Interviewer: The target is a type VII secretion target protein from Mycobacteriaceae: MANELHCDLERLPQHAAEHRDLAAQWLDWPGGAEAFLAAFRRTHGVVAEPVAQALEALQAARIQLATDHAEMHHSVGDAIQASFEGFRLTETSNQHKLSAPVQEL

The starting minibinder is: SSEELSRLFARAVRVALRGDEEALREAKEALRRFLDENGYSPEFAEPVDFFFDQLEEFIRRSQ

Computed backbone of the complex, before any changes:
């Protein structure tokens, strides 16, 4: 039981890091659109302009969705990290209570 | 007609932003019908198909 709790606790920083990595992946997702749209406009003429404008509007929404998901993952990661640090501080406090010297004055 | 084409593309974006897959299918059919009725070259099908592929990916990512 104690070993299982210790193993689960030790995984919390890894889980927090996984959420930070997912946030970074979301922020990468909208990348490259500006170069694509420039090339798309150069090669497709008049029909391309309505499509390009619609893709620009979609790009703004993709960035917002990516930002929203990244913020969620950062918040979850922060909560996991805070839980880990709270447990660690409780363990440190318990150790100090058991081994702290007694003041005589 | 260019103005109506722009409105049809804008409609498709709006329904995709709402995550409404059924409305997106309807918007796709309305745009295809407009292009056919107004004699647009079949060469324009590729840009339109790419556009709807991007909208469908957005919906998948937003679920």
């Amino acid at each position: 039981m104690a070993n299982e709790l210790h193993c689960d606790l030790e995984r919390l920083p890894q889980h927090a890091a996984e959420h930070r990595d997912l946030a970074a992946q979301w922020l990468d997702w909208p990348g490259g659109a500006e170069a694509f749209l420039a090339a798309f406009r150069r090669t497709h003429g008049v029909v391309a302009e309505p499509v390009a404008q619609a893709l620009e509007a979609l790009q703004a929404a993709r960035i917002q969705l990516a930002t929203d998901h990244a913020e969620m993952h950062h918040s979850v990661g922060d909560a996991i990290q805070a839980s880990f640090e709270g447990f660690r501080l409780t363990e440190t406090s318990n150790q100090h209570k058991l081994s702290a010297p007694v003041q005589e004055l | 007609s260019s103005e109506e084409l722009s409105r049809l593309f804008a409609r498709a974006v709006r329904v995709a932003l709402r995550g409404d897959e059924e409305a997106l299918r309807e918007a796709k059919e309305a745009l295809r019908r407009f292009l056919d009725e107004n004699g647009y070259s079949p060469e324009f099908a590729e840009p339109v198909d790419f556009f709807f592929d991007q909208l469908e990916e957005f919906i998948r990512r937003s679920q």

Where do they meet?

Designer: On a largely helical, hydrophobic target surface running from Trp26 and Trp29, past Phe36, Phe40, His44 and the loop at Val47, to the helix spanning Pro50 to Leu65. The binder uses its first and third helices. Every structure and binding outcome here is computed, not measured.

Interviewer: Characterise the effect of glutamate 57 to aspartate with phenylalanine 58 to alanine.

Designer: Predicted binding suffers badly. The binder's Phe58 lies against target Leu58, Ala61, Arg62 and Leu65, while Glu57 grazes target Trp29. The variant has no reliable pose. Losing the ring is a plausible cause, but the mutations aren't separated.

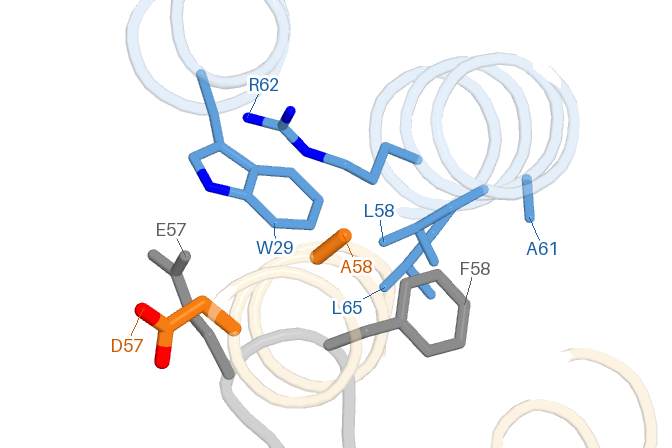
Glutamate 57 to aspartate and phenylalanine 58 to alanine near target Trp29, Leu58 and Arg62, with old side chains gray, new ones orange and target residues blue. Only one of the repeated predictions is pictured each time, with dashes for its possible hydrogen bonds; a bond that most other predictions lack is treated as absent in the text.

Interviewer: Would phenylalanine 50 to isoleucine bind weaker or stronger?

Designer: Stronger, the prediction says. This third-helix position trades target Phe36 and Leu55 for Phe40, while binder Glu46 gains target His44 and Pro47 gains Ala48. The smaller, branched side chain may let the helix settle better. This becomes the parent sequence.

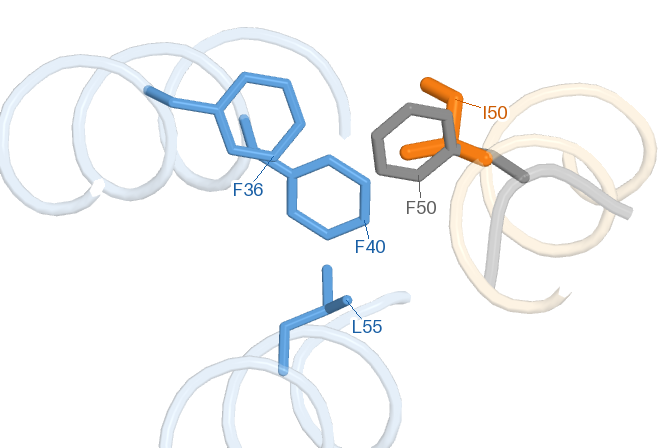
Phenylalanine 50 to isoleucine, with target Phe36, Phe40 and Leu55.

Interviewer: Suppose we add leucine 17 to phenylalanine and leucine 55 to methionine. A poorer binder?

Designer: Yes, predicted to be much poorer. Binder Leu17, on the first helix, brushes target Leu58 and Ala61, and binder Leu55 rests on that same leucine. No convincing pose remains, perhaps because either replacement crowds this patch.

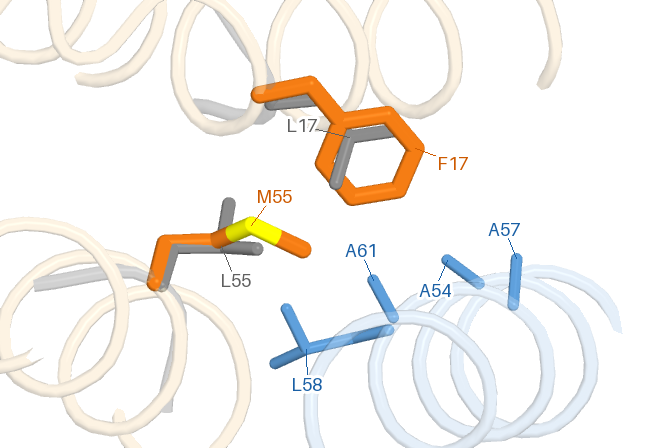
Leucine 17 to phenylalanine and leucine 55 to methionine, with target Leu58 and Ala61.

Interviewer: Gain, loss or no change from leucine 17 to tryptophan with arginine 61 to asparagine?

Designer: A large predicted loss, with no dependable placement. Tryptophan adds bulk where the binder only skims the target, and asparagine lacks the reach with which binder Arg61 covers target Trp26 and Trp29. Either could be responsible.

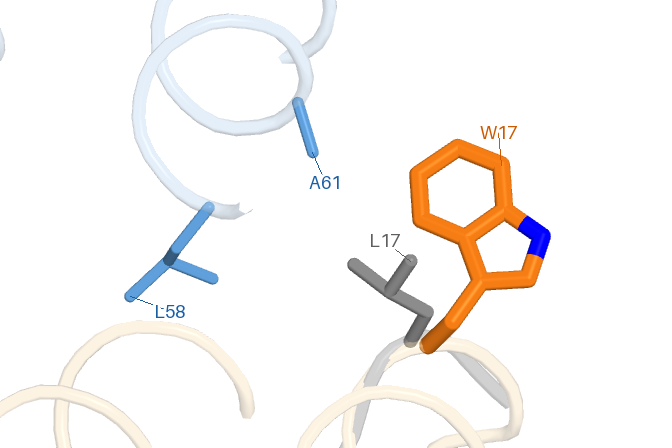
Leucine 17 to tryptophan, with target Leu58 and Ala61.

Interviewer: What would you expect from phenylalanine 44 to alanine with glutamate 46 to leucine?

Designer: Probably much weaker binding. In the parent sequence, Phe44 meets target Val47 and Glu46 meets target His44. Neither replacement holds a steady contact, the binder shifts, and its Pro47 leaves target Ala48. These residues may help seat this end of the third helix.

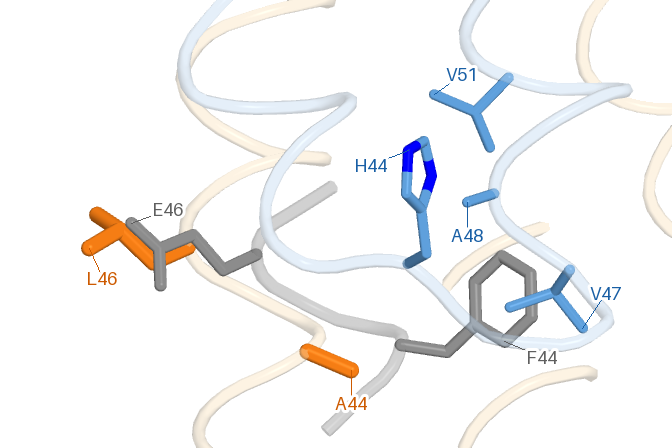
Phenylalanine 44 to alanine and glutamate 46 to leucine, with target His44 and Val47.

Interviewer: Should I expect arginine 61 to valine to boost binding?

Designer: No, expect a steep decline. Valine still touches target Trp26 and Trp29, though binder Glu57 loses its packing on Trp29. Arginine's long chain and positive charge suit aromatic faces, so I infer that merely touching those rings isn't enough.

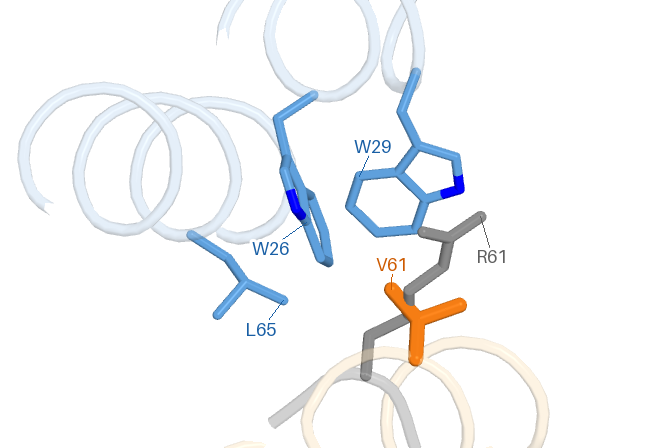
Arginine 61 to valine, with target Trp26 and Trp29.

Interviewer: How does binding respond to proline 47 to glutamate with isoleucine 50 to phenylalanine?

Designer: It drops sharply in the prediction. Binder Pro47 nestles against target Phe40, His44 and Ala48, and Ile50 against Phe40; the variant finds no settled pose. The starting design accommodates Phe50, so I suspect the charge in a mostly nonpolar spot, though it isn't isolated.

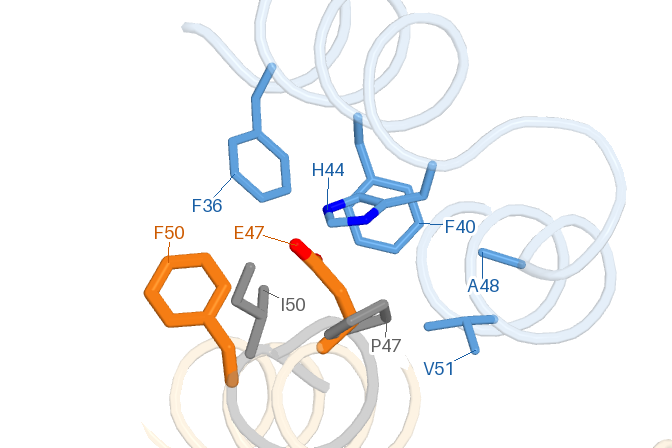
Proline 47 to glutamate and isoleucine 50 to phenylalanine, with target Phe40, His44 and Ala48.

Interviewer: Weaker or stronger with glutamate 57 to isoleucine and phenylalanine 58 to leucine?

Designer: Far weaker, most likely. The binder's Glu57 now hydrogen-bonds to target Trp29, which isoleucine's side chain cannot do, and leucine offers less surface than Phe58 for the target's Leu58 to Leu65 stretch. The pose becomes uncertain, so hydrophobicity alone seems insufficient.

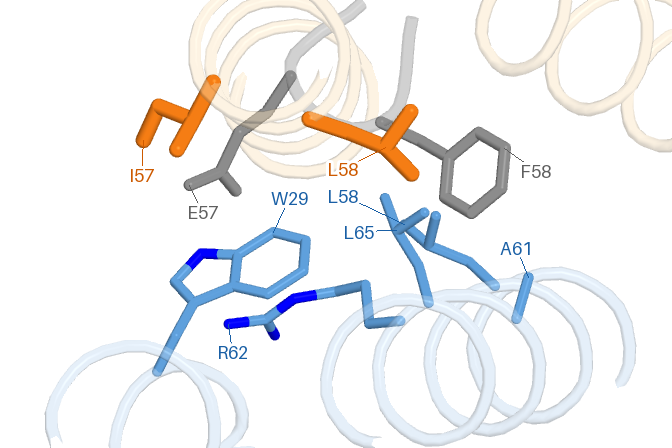
Glutamate 57 to isoleucine and phenylalanine 58 to leucine, with target Trp29, Leu58 and Leu65.

Interviewer: Would leucine 17 to valine with proline 47 to alanine make a poorer binder?

Designer: No, a better one by prediction. Binder Val17 only grazes target Ala61. Ala47 keeps target Phe40 and His44 and exchanges Ala48 for Val51. Binder Phe44 gains target Ala48 and Val51, and Gln54 hydrogen-bonds to target Arg62, although Glu46 loses His44. Smaller side chains may allow closer seating. Both mutations enter the parent sequence.

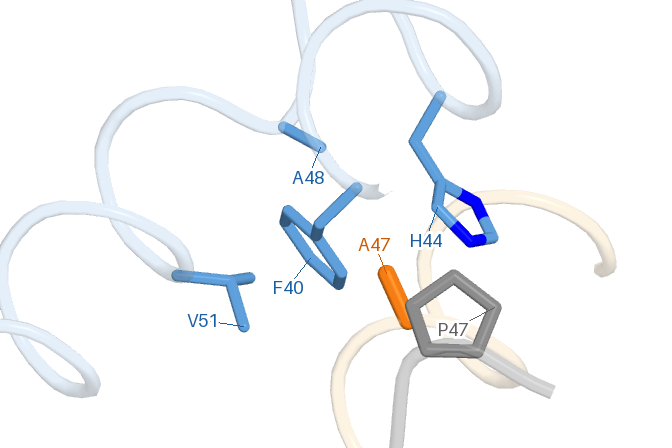
Proline 47 to alanine, with target Phe40, His44, Ala48 and Val51.

Interviewer: Gain or loss from phenylalanine 44 to methionine with isoleucine 50 to phenylalanine?

Designer: A predicted loss. Binder position 44 gives up target Val47 and Ala48, keeping Val51 and adding Pro50. Position 50 leaves target Phe40 and His44 for Leu55. Despite new contacts elsewhere, binder Gln54 loses target Phe36 and Phe58 loses Trp29. The rearranged packing apparently fits less well.

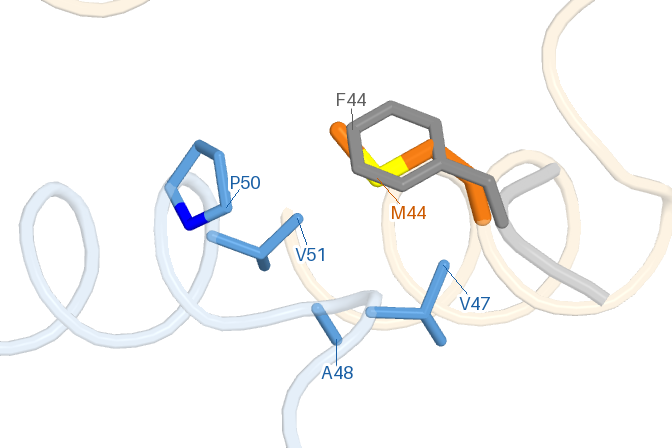
Phenylalanine 44 to methionine, with target Val47, Ala48, Pro50 and Val51.

Interviewer: What might valine 48 to asparagine with arginine 61 to tryptophan do?

Designer: Probably weaken binding greatly. Binder Val48 just reaches target Val51, and asparagine makes that spot polar. Tryptophan puts a rigid, uncharged ring where arginine lies on the target's two tryptophans. No clear pose emerges to show which matters.

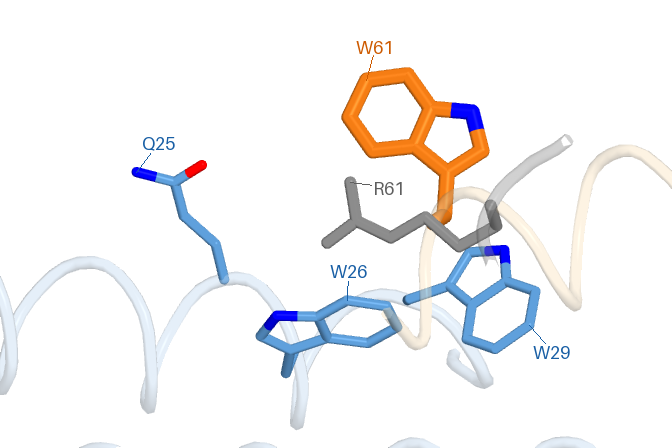
Arginine 61 to tryptophan, with target Gln25, Trp26 and Trp29.

Interviewer: Should valine 48 to leucine with phenylalanine 51 to lysine boost binding?

Designer: No, expect a large decline. Binder Phe51 covers target Val51, Ala54 and Leu55, and the variant has no trustworthy pose. Burying lysine there would be costly, though leucine at the marginal position 48 may contribute.

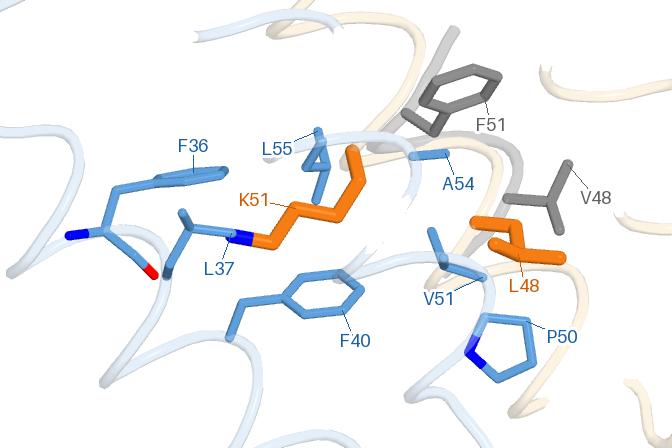
Valine 48 to leucine and phenylalanine 51 to lysine, with target Val51, Ala54 and Leu55.

Interviewer: Characterise leucine 55 to lysine with arginine 61 to tryptophan.

Designer: Modelled binding suffers severely, and no definite pose forms. A charge replaces the binder's nonpolar contact with target Leu58, and arginine again leaves target Trp26 and Trp29. Both look unfavourable.

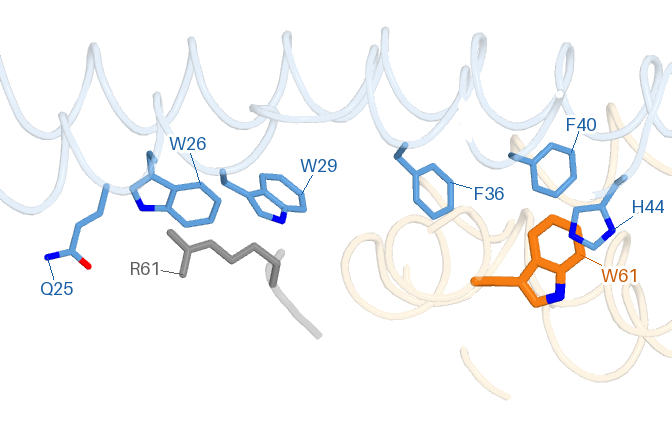
Arginine 61 to tryptophan, with target Trp26, Trp29 and Phe36.

Interviewer: Weaker or stronger with valine 15 to alanine and alanine 47 to proline?

Designer: Probably neither; roughly equal. Binder position 15 has no lasting target contact either way. Pro47 keeps target Phe40, His44 and Val51 and adds Ala48. Binder Glu46 regains target His44, while Phe44 loses Ala48 and Gln54 loses Phe36. Either compact residue seems acceptable at 47, so the earlier gain may owe something to Val17. The parent sequence stays.

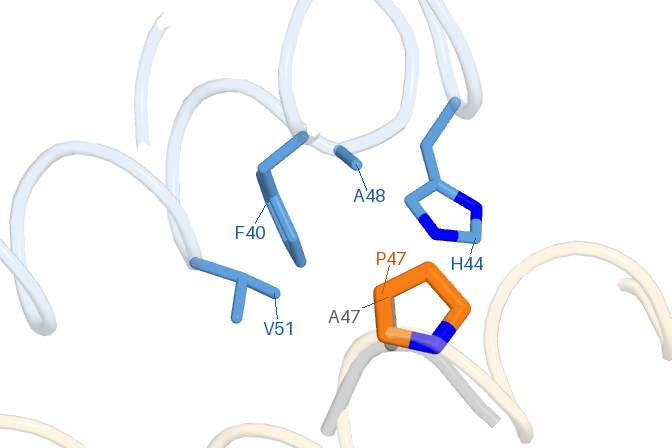
Alanine 47 to proline, with target Phe40, His44, Ala48 and Val51.

Interviewer: Suppose glutamate 43 to lysine and serine 62 to alanine were present. A poorer binder?

Designer: No, a better one is predicted. Before and after, binder position 43 only brushes target His44, and 62 only brushes Leu65, so contacts don't explain it. Alanine's helix preference or the altered charge might help. Both are carried forward.

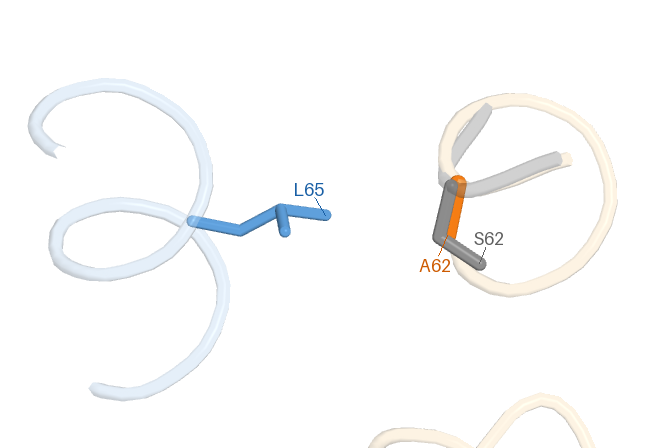
Serine 62 to alanine, with target Leu65.

Interviewer: Gain, loss or no change from isoleucine 50 to methionine with leucine 55 to isoleucine?

Designer: A heavy predicted loss. Binder Ile50 fits against target Phe40 and His44, and binder Leu55 against target Leu58. Both replacements are hydrophobic, yet the binder can't be placed reliably, suggesting that shape matters at one or both.

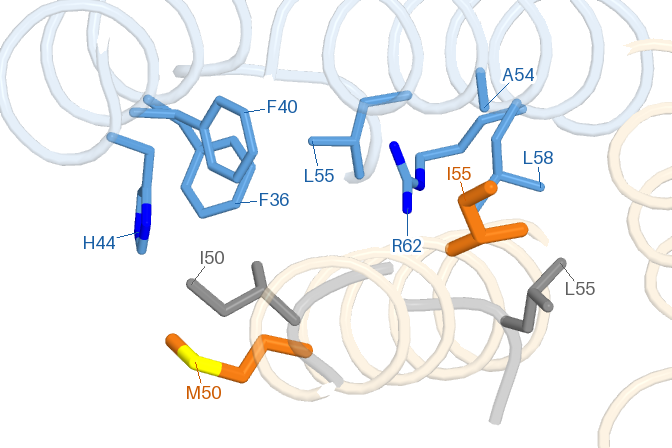
Isoleucine 50 to methionine and leucine 55 to isoleucine, with target Phe40, His44 and Leu58.

Interviewer: What do you expect from valine 13 to threonine with valine 48 to proline?

Designer: Much weaker predicted binding, with no credible pose. Threonine brings a hydroxyl where binder Val13 meets target Leu58. Proline at 48, beside target Val51, could distort the binder's third helix.

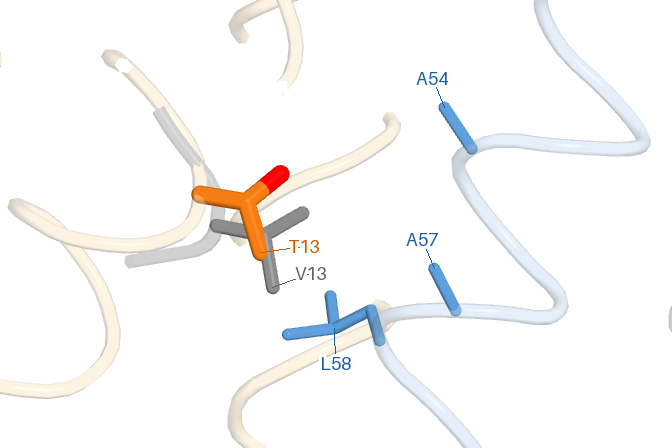
Valine 13 to threonine, with target Ala54, Ala57 and Leu58.

Interviewer: Which design comes out best?

Designer: The one carrying Val17, Lys43, Ala47, Ile50 and Ala62. It is predicted to bind far better than the start, with a confidently modelled interface: SSEELSRLFARAVRVAVRGDEEALREAKEALRRFLDENGYSPKFAEAVDIFFDQLEEFIRRAQ

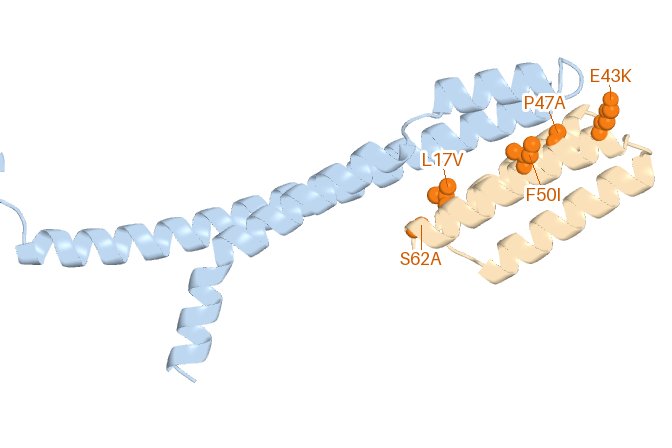
The final complex, with the target pale blue, the binder pale orange and changed side chains as orange spheres.

Interviewer: What does this target want from a binder?

Designer: The predictions favor a closely fitted hydrophobic face. Binder Phe44 covers the target's Val47 loop, Phe9 and Phe51 flank target Ala54, and Phe58 spans target Trp29 and Leu58 to Leu65. Binder Val13 and Leu55 meet target Leu58. Against target Phe40 and His44, they favor alanine or proline at 47 and isoleucine over phenylalanine at 50.

The favored polar residues are binder Gln54, hydrogen-bonded to target Arg62; Glu57, hydrogen-bonded to target Trp29 and salt-bridged to Arg62; and Arg61, lying on target Trp26 and Trp29.

They argue against shortening Arg61, shrinking the rings at 44 and 58, adding bulk at 17, or placing charges at 47, 51 or 55. Apart from Arg61, those warnings rest on paired mutations and are less certain.